The target was a putative transcriptional regulator from Sphingomonas, and these were the two chains at the outset.

Target: MKRLHTFPDSEVPLPTEAELEILKVIWEQGRSTVGSAHFDLNEQRTRGYTTVLKLMQVMLAKGLLTRVDSQRTHFYLPSVTEKQVRTAYVAEITRKLFGGSLFGLASFALSLTPTDEEIDDIRAILDTHDDTVSSPDG

Starting binder: SLLEEAKRHLEEFEEALEEMEEDEEVDEEIVQDLLGAVQALKDAINEFEDAIEEDEEPSEADVRYFRRQVRKYVRGARRLIRRAQ

Whatever I say about binding rests on a computed estimate of the interface, and the structures are models too; none of it was measured in a laboratory.

The first mutant had serine in place of Glu29, near the start of the binder's second helix. It was predicted to bind better than the starting design. That was curious, because Glu29 had formed a salt bridge with the target's Arg45, a residue in a loop, and the shorter, uncharged Ser29 made no lasting contact with the target at all. The contacts don't explain the gain. What they do show is that this salt bridge could be given up without a predicted cost. Ser29 was carried forward into the working design.

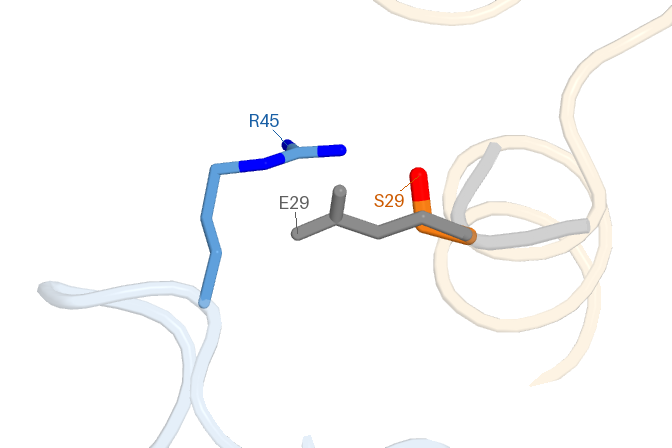
Serine in place of Glu29, with the target's Arg45; the old side chain is gray, the new one orange and the target's residues blue. Here and below, any dashes link polar atoms that lie close in one sampled model; the discussion ignores those that don't recur across predictions.

The next mutant combined four replacements: methionine in place of Leu35, leucine in place of Ala40, lysine in place of Asp43 and histidine in place of Arg83. It was expected to be a much weaker binder than the working design, and the model couldn't settle on a reliable placement for it. Before the change, Leu35 lay against the target's Tyr49, Ala40 sat against Gly35, and Asp43 hydrogen-bonded to Thr33. Arg83, on the third helix, was near Arg45, which carries the same charge. One possible reason for the loss is that leucine was too bulky beside Gly35, but with four changes at once none can be singled out. The working design stayed as it was.

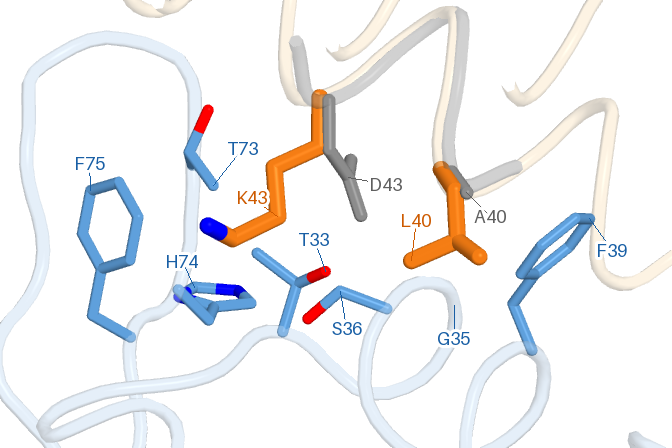
Leucine in place of Ala40 and lysine in place of Asp43, near the target's Thr33, Gly35, Phe39 and Phe75.

Then came a mutant with arginine in place of Gln32, leucine in place of Asp43, aspartate in place of Glu47 and glutamine in place of Glu49. It was predicted to bind worse, and it sat on the target in a different pose. Gln32 had hydrogen-bonded to Thr50 and to the backbone of Tyr49 and Thr50; Arg32 only rested against Tyr49. Leu43 left Thr33 for Arg31 and Phe75. Asp47 kept the salt bridge with Arg31 but lost contact with Phe75, and Gln49 lost the salt bridge that Glu49 had made with Arg72. The group probably suffered from giving up so many polar contacts, though the shifted pose makes it hard to apportion blame. None of the four was kept.

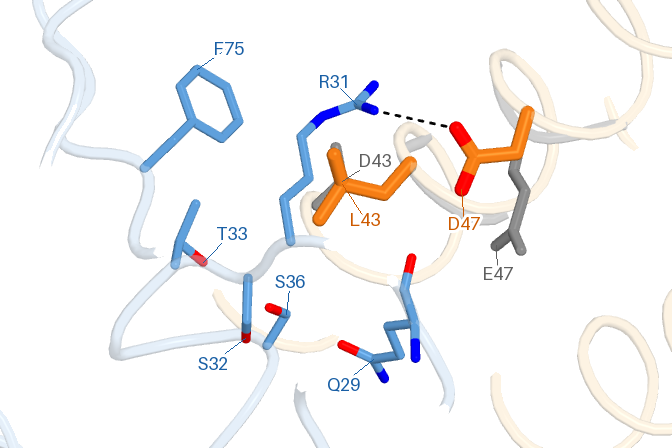
Leucine in place of Asp43 and aspartate in place of Glu47, near the target's Arg31, Thr33 and Phe75.

Another mutant put tryptophan in place of Ser29 and phenylalanine in place of Gly36. Its affinity was expected to be greatly reduced, and no dependable pose came out of the modelling. Ser29 had no steady partner to lose. Gly36, in the second helix, had only light contact with the target's Gly35, His38 and Tyr49. A large ring at position 36 may simply have had no room so close to the target's helices, but the tryptophan changed at the same time, so this pair couldn't tell us which one mattered. The working design kept both Ser29 and Gly36.

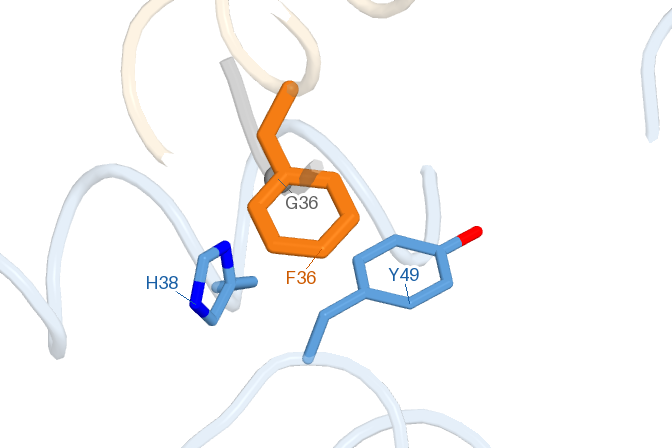
Phenylalanine in place of Gly36, with the target's His38 and Tyr49.

A single replacement followed: aspartate in place of Glu49. This mutant was predicted to bind far worse than the working design, and its position on the target was left uncertain. Glu49 held a salt bridge with Arg72, in a loop of the target. Aspartate has the same charge on a side chain one carbon shorter, so the likely problem was reach. It was a large predicted penalty for so small a change, and Glu49 stayed.

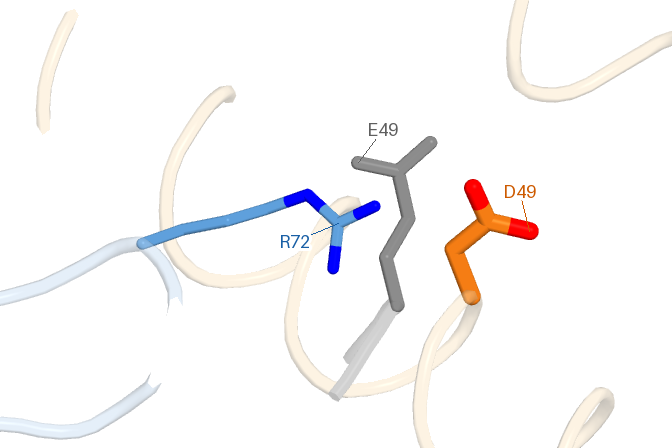
Aspartate in place of Glu49, with the target's Arg72.

On the third helix, the following mutant carried histidine in place of Tyr73. It, too, was expected to be a much weaker binder, again without a trustworthy pose. Tyr73 lay against Phe39, on one of the target's helices. Histidine is also aromatic, but it is smaller and more polar, and it probably made a poorer partner for that greasy ring. Tyr73 remained in the working design.

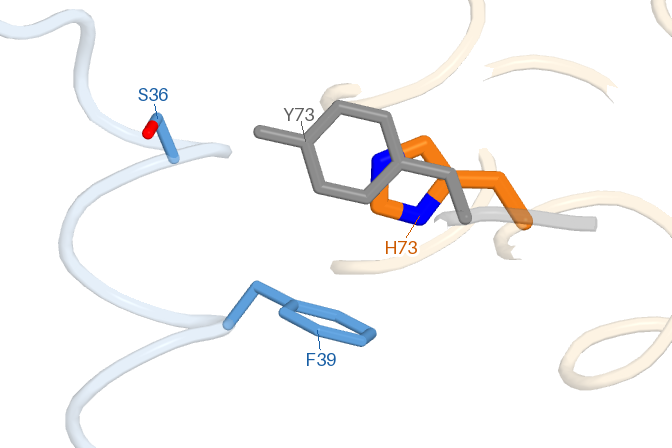
Histidine in place of Tyr73, with the target's Ser36 and Phe39.

Back on the second helix, a mutant with tyrosine in place of Asp43 was tested alone. A large drop in affinity was expected, and the model found no convincing way to dock it. Asp43 had been touching Thr33 and hydrogen-bonding to it. Tyrosine can form hydrogen bonds as well, so its much greater size is the likelier difficulty. Asp43 was retained.

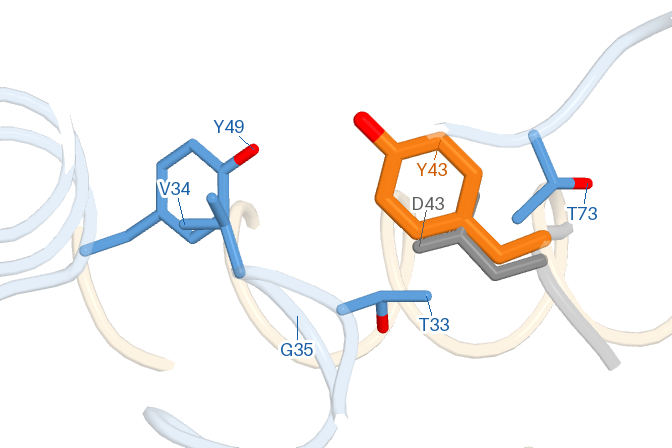
Tyrosine in place of Asp43, near the target's Thr33, Gly35, Tyr49 and Thr73.

The next mutant paired leucine in place of Gln32 with tyrosine in place of Glu47. It was predicted to bind far worse than the working design, and its pose couldn't be trusted. Gln32 was the residue that sat against Gly48 and hydrogen-bonded at Tyr49 and Thr50; Glu47 touched Phe75 and formed a salt bridge with Arg31. Leucine's side chain can't hydrogen-bond, which probably hurt, but the tyrosine may have contributed just as much. Both original residues stayed.

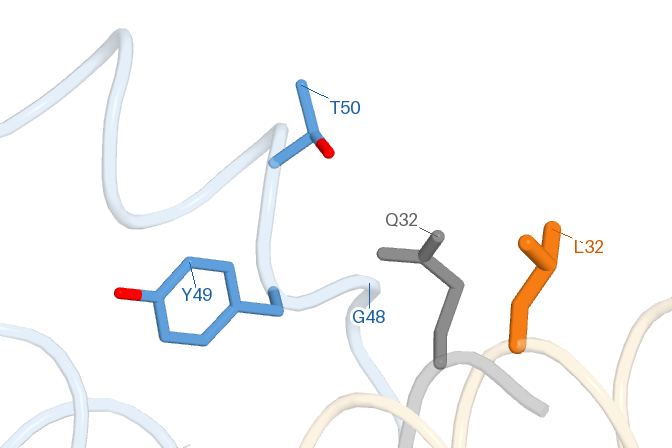
Leucine in place of Gln32, with the target's Gly48, Tyr49 and Thr50.

Serine in place of Asp50 and tyrosine in place of Leu80 made up the following mutant. It was expected to be a stronger binder than the working design. At position 50, the hydrogen bond to Ser70 and the salt bridge with Arg72 were gone, and Ser50 had only a slight contact with Ser70. Arg72 still had Glu49 and Glu53 for partners. On the third helix, Leu80 had made no steady contact, while Tyr80 hydrogen-bonded to the target's Asn42. That new polar contact may account for the gain, although the two replacements weren't tested apart. Both were carried forward.

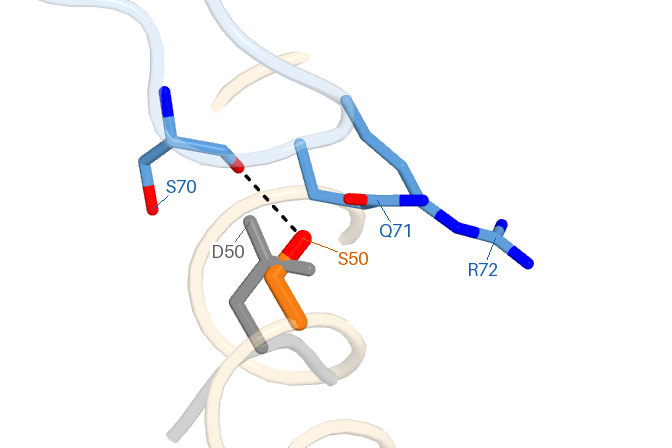
Serine in place of Asp50, with the target's Ser70, Gln71 and Arg72.

The mutant after that had isoleucine in place of Met20, glutamate in place of Ser29, aspartate in place of Ser50 and leucine in place of Tyr80. So three of its positions went back to their starting residues, and only the isoleucine was new. It was predicted to bind far worse than the working design. Asp50 regained its contacts with Ser70 and Arg72, Glu29 came only loosely near Arg45, and Leu80 lost the hydrogen bond to Asn42. Position 20 touched nothing on the target before or after. Losing Tyr80's contact may have mattered, but the contacts don't explain so large a drop. All four were dropped.

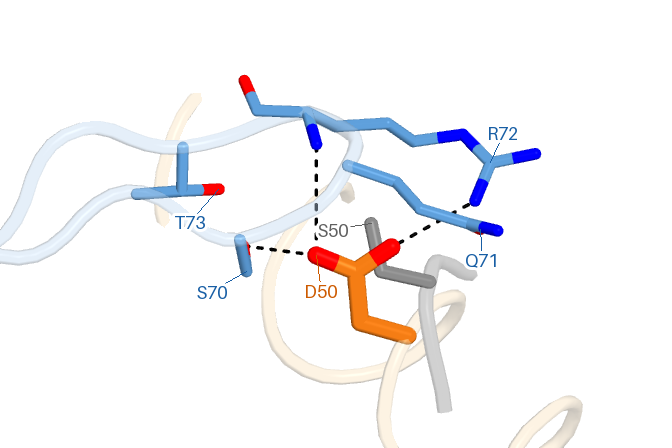
Aspartate in place of Ser50, near the target's Ser70, Gln71, Arg72 and Thr73.

Position 43 came up again, this time with glutamine in place of Asp43 and nothing else changed. This mutant was predicted to bind about as well as the working design. Gln43 kept its hydrogen bond to Thr33, added one to the backbone of Gly35, and lost a contact with Thr73. The charge at this position therefore seemed dispensable, probably because glutamine is also polar and of modest size. With no clear gain, Asp43 stayed for the time being.

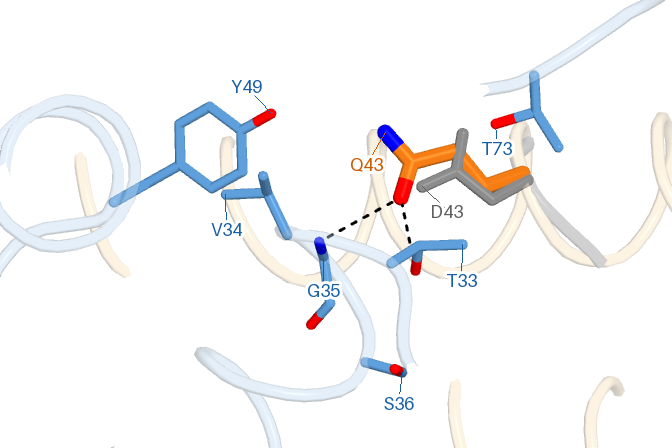
Glutamine in place of Asp43, near the target's Thr33, Gly35, Tyr49 and Thr73.

Four replacements came together in the next mutant: aspartate in place of Asn46, phenylalanine in place of Glu49, tyrosine in place of Glu53 and tryptophan in place of Tyr73. It was expected to bind much more weakly, and the model offered no reliable pose. Asn46 had rested against Arg72, Glu49 and Glu53 had each formed a salt bridge with it, and Tyr73 had covered Phe39. Swapping two acids for uncharged rings probably left Arg72 poorly satisfied. Whether tryptophan would have been tolerated by itself, this mutant couldn't say. The working design was unchanged.

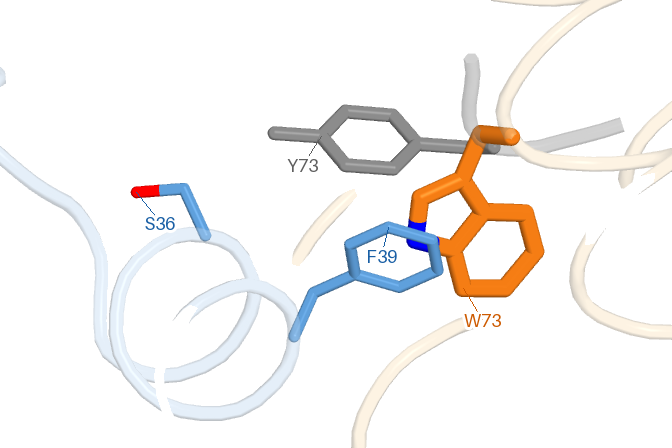
Tryptophan in place of Tyr73, with the target's Ser36 and Phe39.

Next, alanine in place of Gly36, on its own. The mutant was predicted to bind far worse than the working design, and its placement was unreliable. Alanine adds a single methyl group to glycine, so the likeliest reading is that the second helix ran too close to His38 and Tyr49 to spare even that much space. Gly36 stayed.

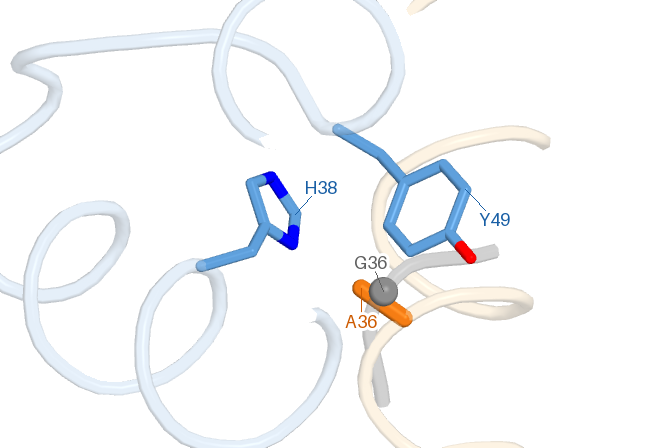
Alanine in place of Gly36, with the target's His38 and Tyr49.

The following mutant brought together methionine in place of Gln39, glutamine in place of Asp43, proline in place of Glu47 and tyrosine in place of Phe48. It was predicted to bind better than the working design. Met39 kept the contact with Tyr49 but let go of Gly35. Gln43 again hydrogen-bonded to Thr33 and to the backbone of Gly35. Pro47 gave up the salt bridge with Arg31 and lay against Gln71 and Phe75, while position 48 faced away from the target throughout. Elsewhere, Ser50 gained contact with Gln71 and Asn46 lost Arg72. Nonpolar proline probably suited Phe75, but the group can't be divided; we knew only that glutamine at 43 had made no difference alone. All four were carried forward.

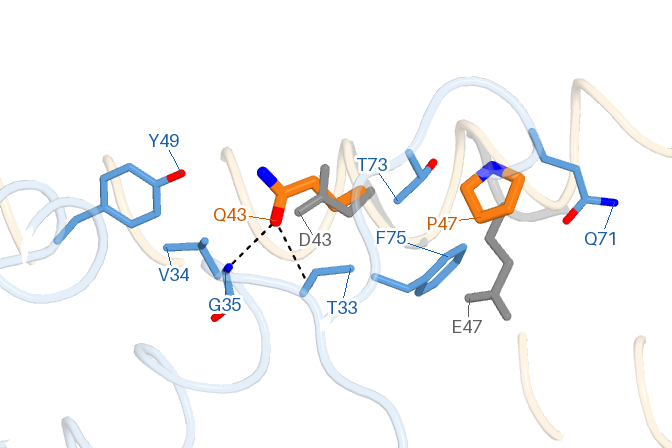
Glutamine in place of Asp43 and proline in place of Glu47, near the target's Thr33, Gly35, Gln71 and Phe75.

From there, a mutant was made with arginine in place of Gln43 and tyrosine in place of Arg79. It was expected to be a far weaker binder, with no pose worth relying on. Gln43 had its hydrogen bonds to lose, whereas Arg79 had only grazed Phe39. Arginine is longer than glutamine and positively charged, which may have been too much for the space around Thr33, but the tyrosine can't be excluded. Gln43 and Arg79 were kept.

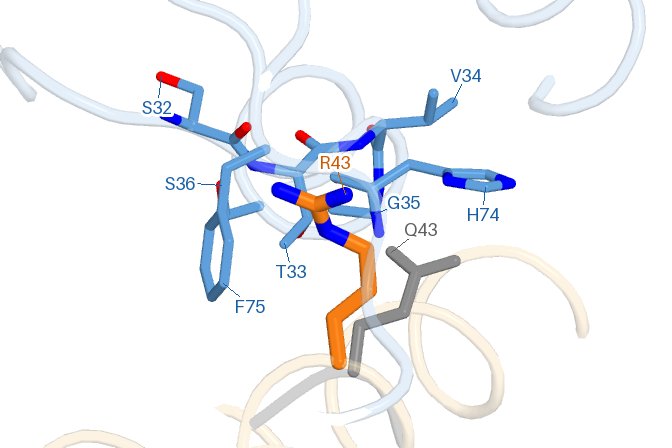
Arginine in place of Gln43, near the target's Thr33, Gly35, Ser36 and Phe75.

Another mutant had phenylalanine in place of Met39 and tyrosine in place of Ala40. Its affinity was expected to fall sharply, and the modelled pose was again unreliable. Met39 had rested against Tyr49, and Ala40 against Gly35. Two bulky rings side by side probably crowded this close-fitting stretch, though we can't tell which did more harm. The working design kept Met39 and Ala40.

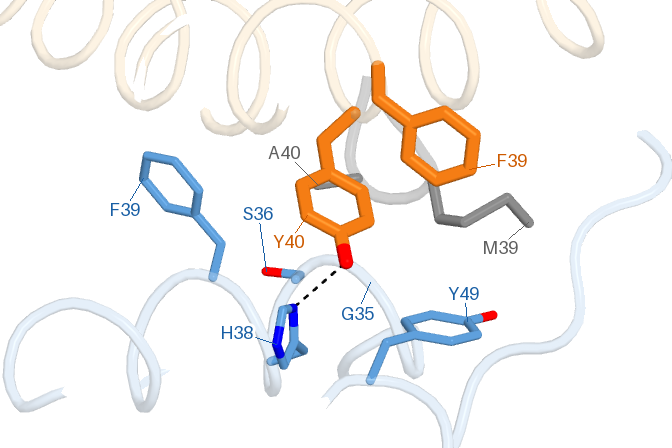
Phenylalanine in place of Met39 and tyrosine in place of Ala40, near the target's Gly35, Phe39 and Tyr49.

No mutant after the one with Met39, Gln43, Pro47 and Tyr48 displaced it, so that was the best design overall. It also carried Ser29, Ser50 and Tyr80, and it was predicted to bind far better than the starting design.

Final binder: SLLEEAKRHLEEFEEALEEMEEDEEVDESIVQDLLGAVMALKQAINPYESAIEEDEEPSEADVRYFRRQVRKYVRGARRYIRRAQ

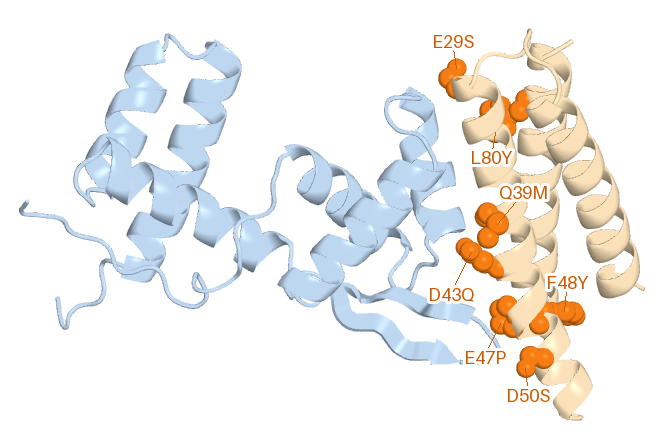
The whole final complex, target pale blue and binder pale orange, with the side chains that differ from the start as orange spheres.

So what did this target seem to want? The predictions favor a second helix that lies close. Position 36 should stay glycine, since even alanine alone was costly. Position 40 is best left as alanine beside Gly35; larger residues failed there, though always in company. Position 43 favors a modest polar side chain, aspartate or glutamine, to meet Thr33, and tyrosine there was costly by itself.

Around that core, Gln32 is worth keeping for its hydrogen bonds at Tyr49 and Thr50, and Leu35 and Met39 offer nonpolar cover for Tyr49. Arg72 calls for acids: Glu49 needs its full length, and Glu53 is best kept as its neighbor. Near Phe75, proline at 47 came with a gain, but only as part of a group. On the third helix, Tyr73 suits Phe39 better than histidine does, and Tyr80 offers a hydrogen bond to Asn42, with its share of the credit still unsettled.

The things to avoid are added bulk where the helix runs close, shortened acids facing Arg72, and the assumption that every salt bridge pays. Glu29 had one with Arg45, and the design was predicted to bind better without it.